# Designing a Helical Minibinder Against Mycobacterial Histidinol-Phosphatase

The site on *Mycobacterium* histidinol-phosphatase poses a mixed chemical problem: its helices present aromatic and aliphatic side chains, which favor burial, beside carboxylates, which need water or polar partners. An 86-residue minibinder must accommodate both. All structures here are computed, and every binding outcome is estimated from them rather than measured.

Target sequence: MTELGSASLSFSSLTGWAALGRRDRFLALTDAVWRVRAFGDFWSYCLVAEGAVDVAAEPEVSVWDLAALDILVREAGGTFTSLEGTPGPHGGSAVASNGVLHEGVLSRLSAE

Starting binder: SRERRIVARFINAGLKLVALIESKAEEKAKRDPEKASRIRRRARRLGRELRELRRNFEETGDYDEFRRDFIHVFGQLREFLRQLMQ

Backbone model:
């Protein structure tokens, strides 16, 4: 999957995005992708890991949940970072993808 | 097969999470050896369950059953790590 217009996106809820001041940015991402589902929780990352979903993102995640998600996505060959693009489990947020779309997703979700 | 590759990667991820839990439990053993011992036993049990899930998939070829069971086991490992660090 090489274009956001052909990608599928999974997320949990809008509340955390608003708390970070990124709700409008997140909604714009949902308009840019082909399909959106709110599978939520760790499920979204399982779906990315098996290739059923192209992008998953969460605005706030504990470091211990991040560690598990980071392991899952990277073992499947995907890319896992914070919203700021920091690799690994330490950035407080989660973005997972197939790699090709990752920078485009980060750019669209950036604050301000 | 594609499904076999996915299963192998999921199992590897699960076993790496078991190893992480055991490592963090060892750190906690200095302050709370009984909690550390309990968590290690639980993590080892789930590691054995992961290996059984792989064997069951190899016997049946049933990826939907594997995926469902793996999600539950991995979710339990996630919960143990969260509880350990509280």
């Amino acid at each position: 999957m090489t274009e956001l217009g052909s990608a599928s996106l999974s997320f949990s809820s809008l509340t955390g995005w608003a708390a970070l001041g990124r709700r409008d940015r997140f909604l714009a991402l949902t308009d840019a992708v082909w399909r959106v589902r709110a599978f939520g929780d760790f499920w979204s990352y399982c779906l990315v890991a098996e290739g059923a979903v192209d992008v998953a993102a969460e605005p706030e995640v504990s470091v211990w949940d991040l560690a598990a998600l980071d392991i899952l996505v990277r073992e499947a060959g995907g890319t896992f970072t914070s919203l700021e693009g920091t690799p690994g489990p330490h950035g407080g947020s989660a973005v997972a993808s197939n790699g090709v779309l990752h920078e485009g997703v980060l750019s669209r979700l950036s604050a301000e | 097969s594609r499904e076999r590759r996915i299963v192998a990667r999921f199992i590897n991820a699960g076993l790496k999470l078991v190893a992480l839990i055991e490592s963090k439990a060892e750190e906690k053993a200095k302050r709370d050896p009984e909690k550390a011992s309990r968590i290690r036993r639980r993590a080892r049990r789930l590691g054995r369950e992961l290996r059984e899930l792989r064997r069951n998939f190899e016997e049946t070829g049933d990826y939907d059953e594997f995926r469902r069971d793996f999600i539950h086991v991995f979710g339990q490992l996630r919960e143990f790590l969260r509880q350990l660090m509280q």

The binder meets the site with its first and third helices. Each design applies swaps to the current lead, initially this starting sequence, and is compared with it.

## 1. Positions 24 and 81

The binder changes lysine 24 to leucine and leucine 81 to phenylalanine, with no net effect on predicted binding. Position 24 lets go of target Trp64, while Phe81 keeps that contact and reaches target Ala67. Loss and gain may cancel, and the lead stands.

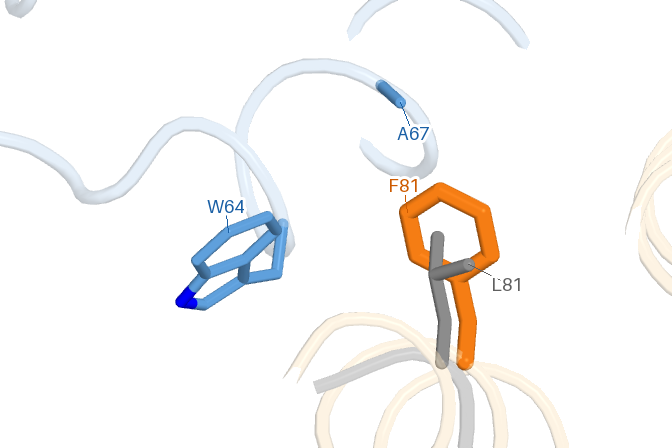
Leucine 81 to phenylalanine beside target Trp64 and Ala67, with the old side chain gray, the new orange and target residues blue. The close-ups each come from a single predicted structure, whose polar contacts are dashed; a bond that most other predictions lack is treated as absent in the text.

## 2. Positions 10, 74 and 78

For phenylalanine 10 to tyrosine, phenylalanine 74 to methionine and arginine 78 to isoleucine, computed binding decreases. No reliable complex emerges, so blame cannot be assigned. Both original rings contact target Leu72, and the arginine pairs with target Asp41 and Asp65.

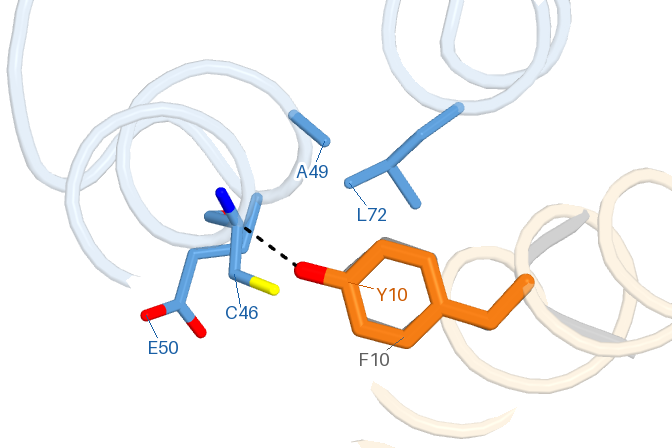
Phenylalanine 10 to tyrosine, with target Ala49, Glu50 and Leu72.

## 3. Positions 24, 81 and 85

Modeling suggests that lysine 24 to tryptophan, leucine 81 to isoleucine and methionine 85 to valine loosen binding. All the original residues lie against target Trp64. Stiffer, branched side chains might fit that ring poorly, but the binder's placement is too uncertain to tell.

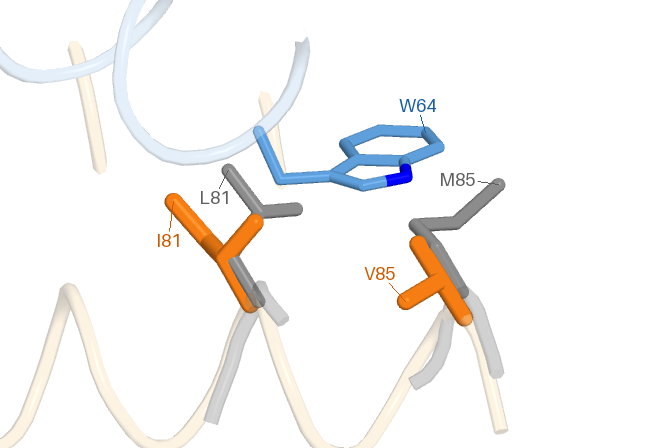
Methionine 85 to valine and leucine 81 to isoleucine, with target Trp64.

## 4. Positions 24 and 81

With lysine 24 to glutamine and leucine 81 to methionine, predicted affinity hardly departs from the lead. Gln24 only grazes target Trp64, while flexible, nonpolar Met81 preserves the leucine's packing there. Neither swap is kept.

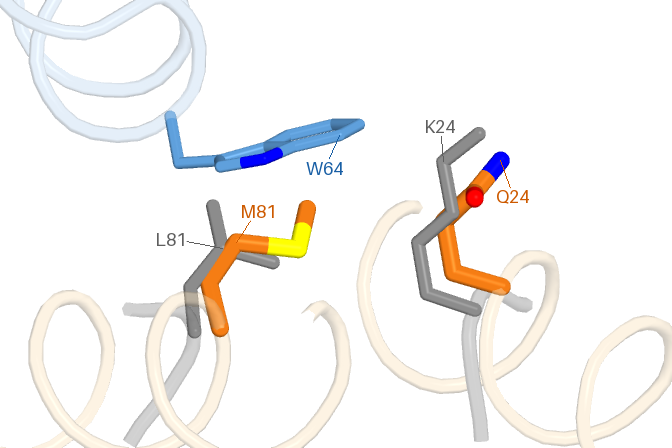
Leucine 81 to methionine and lysine 24 to glutamine, with target Trp64.

## 5. Positions 9, 71 and 78

Swapping arginine 9 to tyrosine, isoleucine 71 to threonine and arginine 78 to valine impairs predicted binding, leaving no dependable arrangement. In the lead, Arg9 hydrogen-bonds to the backbone of target Ala76, and Ile71 covers target Phe42 and Trp43. Smaller, polar threonine may cover those rings less well.

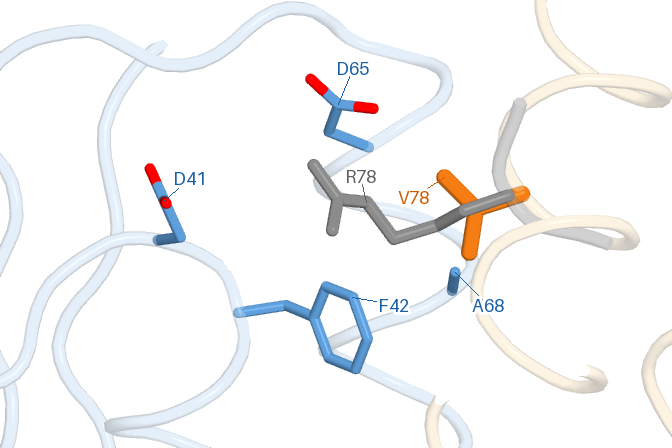
Arginine 78 to valine, with target Asp41, Phe42, Asp65 and Ala68.

## 6. Positions 78 and 81

For arginine 78 to methionine and leucine 81 to valine, computed binding is essentially unchanged, and the lead stays. Met78 gives up the salt bridges but rests against target Phe42, Asp65, Ala68 and Leu69, while shorter Val81 scarcely reaches target Trp64. Packing can apparently substitute for charge at position 78.

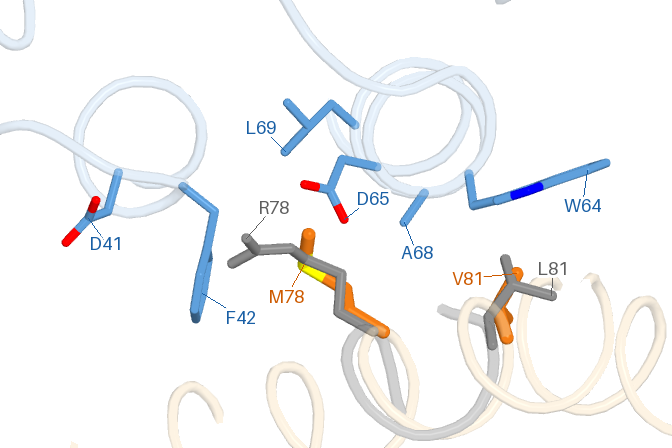
Arginine 78 to methionine and leucine 81 to valine, with target Phe42, Trp64, Asp65 and Leu69.

## 7. Positions 13, 74 and 81

The model suggests that alanine 13 to lysine, phenylalanine 74 to methionine and leucine 81 to phenylalanine weaken binding. It finds no convincing complex. Phe81 was tolerated earlier, so suspicion falls on the lost ring at 74 and on position 13, where alanine nestles against target Ile71, Leu72 and Glu75.

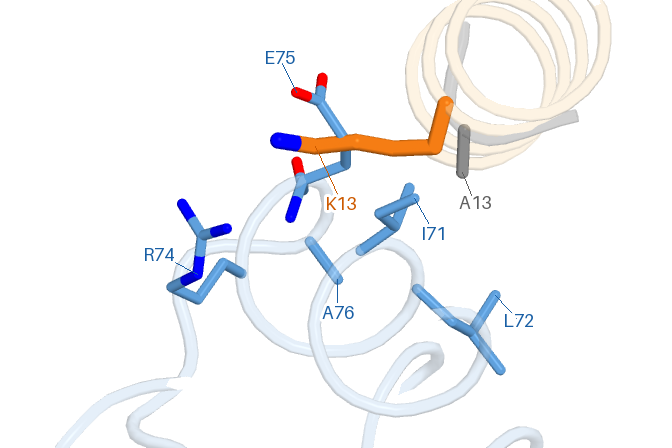
Alanine 13 to lysine, overlaid on the lead's pose, with target Ile71, Leu72 and Glu75.

## 8. Positions 13, 16 and 67

With alanine 13 to methionine, lysine 16 to glutamate and arginine 67 to asparagine, predicted affinity declines. The new placement is unresolved, but the swaps remove the cations paired with target Glu75 and Glu50 and again enlarge position 13. Any of these could contribute.

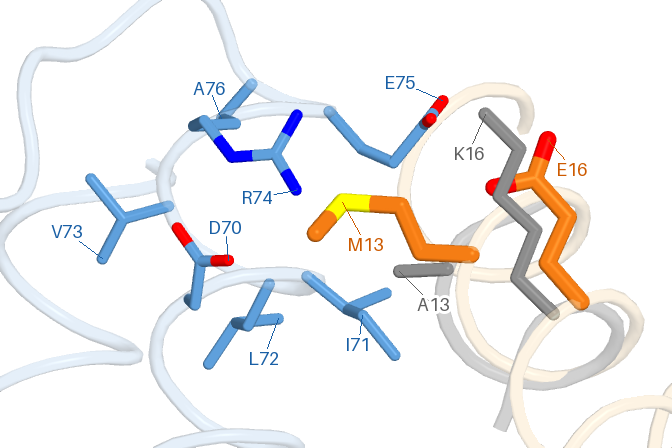
Alanine 13 to methionine and lysine 16 to glutamate, overlaid on the lead's pose, with target Leu72 and Glu75.

## 9. Positions 70 and 72

The binder changes phenylalanine 70 to tryptophan and histidine 72 to arginine, and a large enhancement of predicted binding follows. The phenylalanine meets only target Leu72, whereas the broader indole also reaches target Phe42. Binder position 72 makes no stable contact either way, so added hydrophobic burial by Trp70 is the likelier cause. This design becomes the current lead.

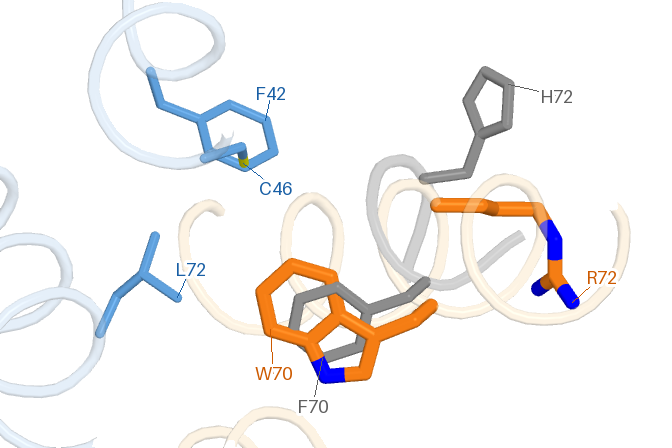
Phenylalanine 70 to tryptophan and histidine 72 to arginine, with target Phe42, Cys46 and Leu72.

## 10. Positions 2, 12 and 78

For arginine 2 to asparagine, asparagine 12 to arginine and arginine 78 to isoleucine, computed binding holds level. Position 2 loses its hydrogen bond to the backbone of target Glu50, while Arg12 gains a salt bridge to target Glu75. Ile78 forfeits the pairing with target Asp65 but retains target Phe42 and Ala68. The lead is unchanged.

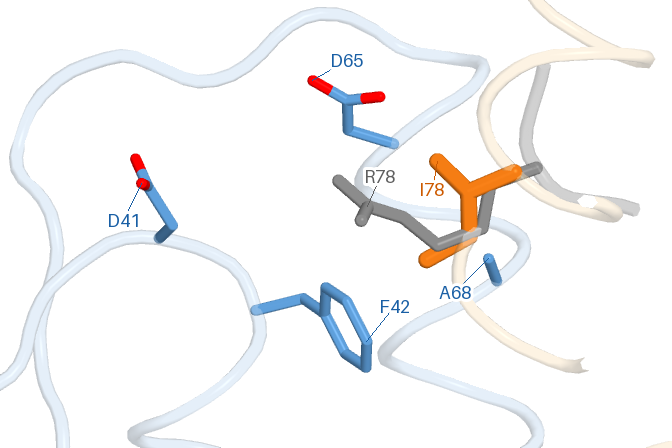
Arginine 78 to isoleucine, with target Phe42, Asp65 and Ala68.

## 11. Positions 10 and 24

The modeled complex suggests that phenylalanine 10 to tryptophan and lysine 24 to isoleucine greatly loosen binding. Trp10 trades target Leu72 for Cys46, and binder Tyr63 loses its hydrogen bond to target Glu50. Since Lys24 was only brushing target Trp64, an oversized ring at 10 is the more plausible cause.

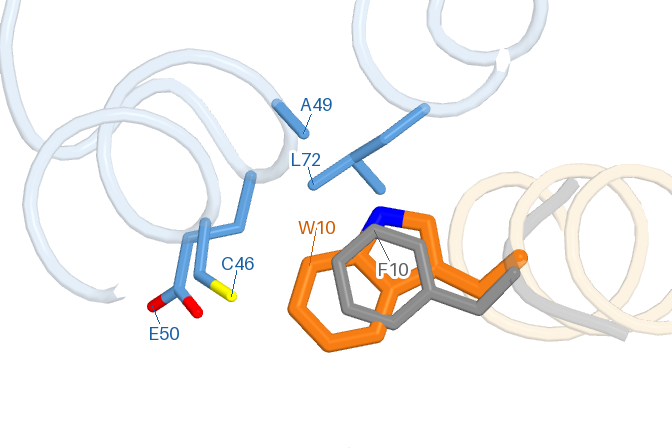
Phenylalanine 10 to tryptophan, with target Cys46, Ala49, Glu50 and Leu72.

## 12. Positions 8, 9 and 28

With alanine 8 to serine, arginine 9 to lysine and lysine 28 to arginine, predicted affinity improves. Lys9 reproduces the arginine's contacts with target Glu75 and Ala76, and the other positions lie off the interface. The contacts do not explain the gain, but all three swaps enter the lead.

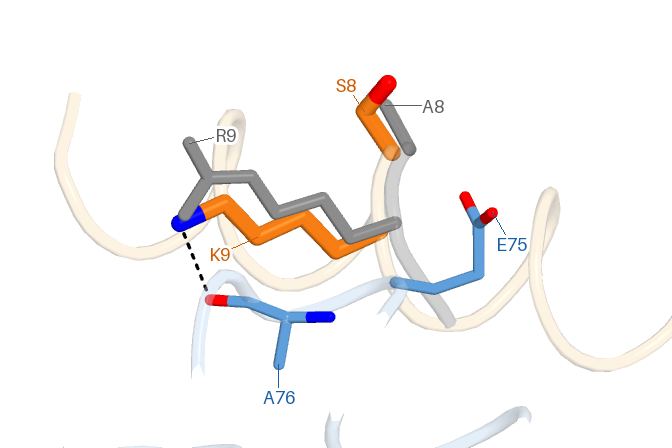
Arginine 9 to lysine and alanine 8 to serine, with target Glu75 and Ala76.

## 13. Positions 20, 67 and 86

Swapping leucine 20 to phenylalanine, arginine 67 to glutamine and glutamine 86 to methionine severely impairs predicted binding. Phe20 settles against target Ala67 and Ile71, and Met86 loses a marginal contact. Neutral Gln67 abandons target Trp43 and the salt bridge to target Glu50, probably the costliest change.

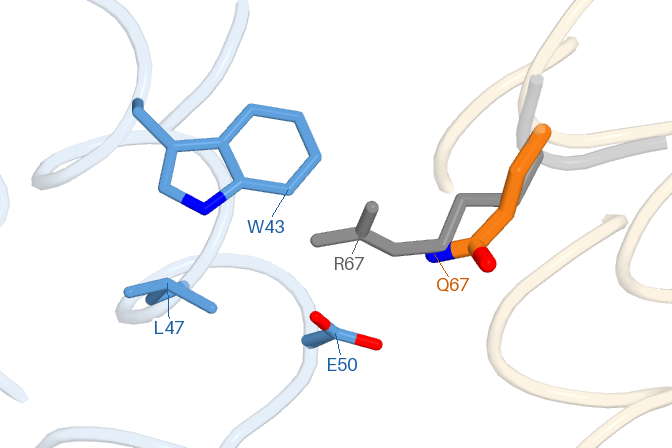
Arginine 67 to glutamine, with target Trp43, Leu47 and Glu50.

## 14. Positions 39, 54 and 74

For isoleucine 39 to valine, arginine 54 to lysine and phenylalanine 74 to tyrosine, computed binding barely moves. The first two sit on the binder's second helix, without target contact. Tyr74 keeps the ring's packing and hydrogen-bonds to the backbone of target Ala68, although binder Leu17 loses contact with that alanine. The swaps are not retained.

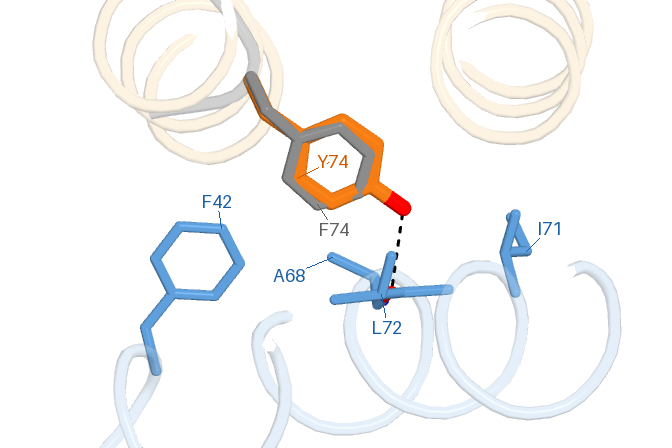
Phenylalanine 74 to tyrosine, with target Phe42, Ala68 and Leu72.

## 15. Positions 63, 67 and 85

Modeling suggests that tyrosine 63 to glutamate, arginine 67 to methionine and methionine 85 to isoleucine sharply weaken binding. Ile85 still lies against target Trp64, but positions 63 and 67 both disengage. Target Glu50 thereby loses a hydrogen bond and a salt bridge, which likely accounts for the drop.

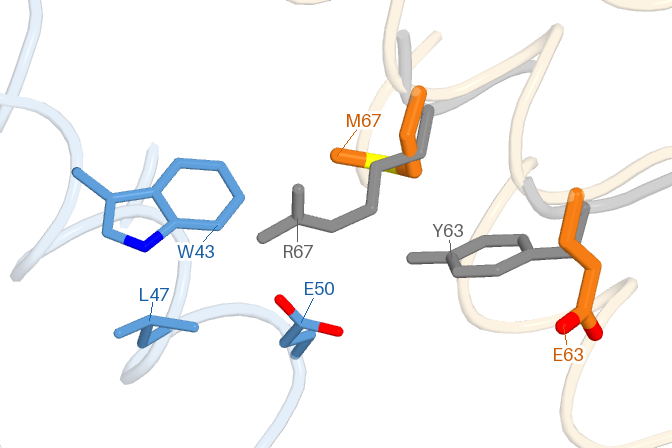
Arginine 67 to methionine and tyrosine 63 to glutamate, with target Trp43 and Glu50.

## 16. Positions 56, 59 and 82

With asparagine 56 to arginine, glutamate 59 to arginine and arginine 82 to lysine, predicted affinity rises, and the design becomes the current lead. Lys82 stays against target Trp64, and binder Met85 gains target Val63. The new arginines make no lasting contact, though their charge might suit this acidic site at a distance.

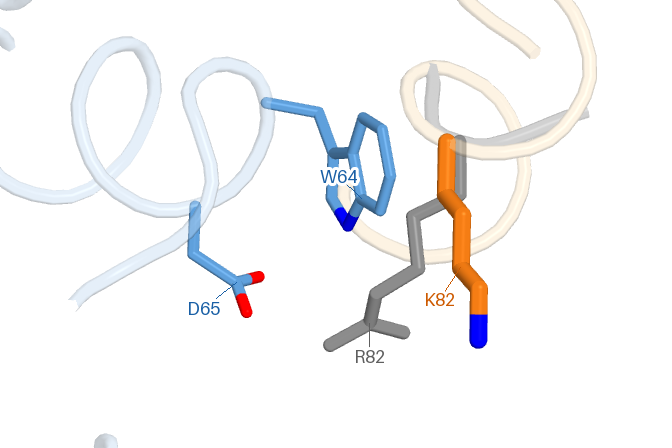
Arginine 82 to lysine, with target Trp64 and Asp65.

## 17. Positions 9, 13 and 82

The binder changes lysine 9 to histidine, alanine 13 to leucine and lysine 82 to glutamate, with a heavy loss of predicted binding. No trustworthy complex results. As with lysine and methionine, leucine at 13 may crowd target Leu72 and Glu75, but the loss of positive charge could also matter.

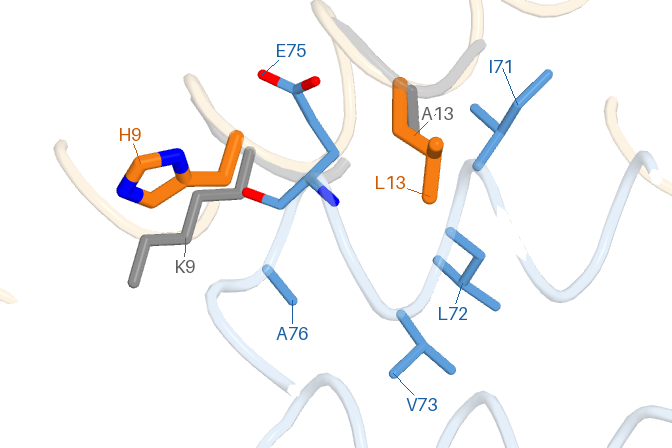
Alanine 13 to leucine and lysine 9 to histidine, overlaid on the lead's pose, with target Leu72, Glu75 and Ala76.

## 18. Positions 16, 67 and 81

For lysine 16 to arginine, arginine 67 to glutamate and leucine 81 to tyrosine, computed binding falls steeply. Glu67 puts a like charge beside target Glu50, presumably turning attraction into repulsion. Arg16 keeps the salt bridge to target Glu75 but approaches target Arg74. Tyr81 reaches target Trp64 and Ala67, while nearby binder Met85 and Gln86 lose contacts.

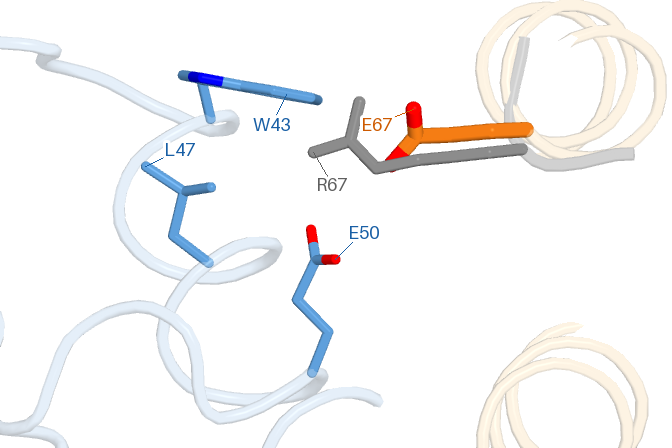
Arginine 67 to glutamate, with target Trp43 and Glu50.

## 19. Positions 70 and 82

The modeled complex suggests that tryptophan 70 to phenylalanine and lysine 82 to arginine, both reversions, loosen binding greatly. Phe70 no longer reaches target Phe42, and binder Met85 loses target Val63, although Arg82 pairs with target Asp65. Together with design 9, this supports a role for the indole without isolating it.

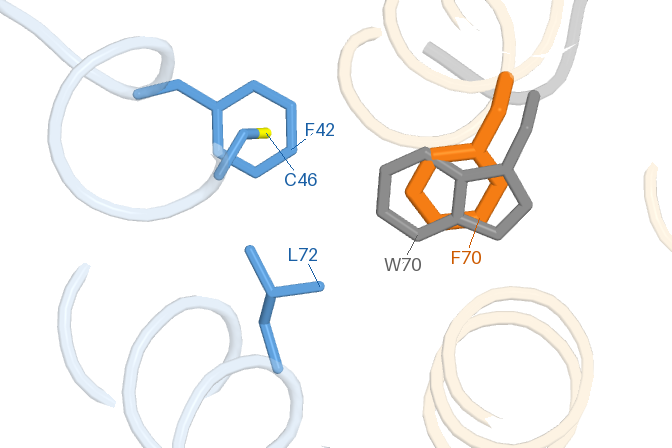
Tryptophan 70 to phenylalanine, with target Phe42, Cys46 and Leu72.

## What the predictions favor

Design 16, which inherits the swaps of designs 9 and 12, is the best overall and is predicted to bind far better than the start.

Final binder: SRERRIVSKFINAGLKLVALIESKAEERAKRDPEKASRIRRRARRLGRELRELRRRFERTGDYDEFRRDWIRVFGQLREFLKQLMQ

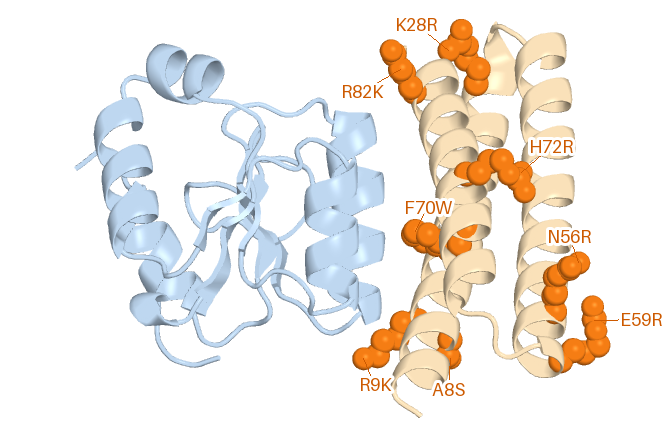
The final complex, with the target pale blue, the binder pale orange and changed side chains as orange spheres.

The predictions favor an aromatic center over target Phe42 and Leu72: tryptophan at binder position 70, phenylalanine at 10, and phenylalanine or tyrosine at 74. Around it, binder Arg67 and Tyr63 satisfy target Glu50, Lys16 pairs with target Glu75, and Lys9 bonds to the backbone of target Ala76. Binder Leu81, Lys82 and Met85 cover target Trp64. Positions 24, 78 and 81 accept several side chains, and the charge at 78 appears dispensable.

The changes to avoid are enlarging binder Ala13, replacing Phe10 with a bigger ring, putting methionine at 74, and neutralizing or reversing the charge at 67. Each appears only in designs with weaker predicted binding, although always alongside other swaps.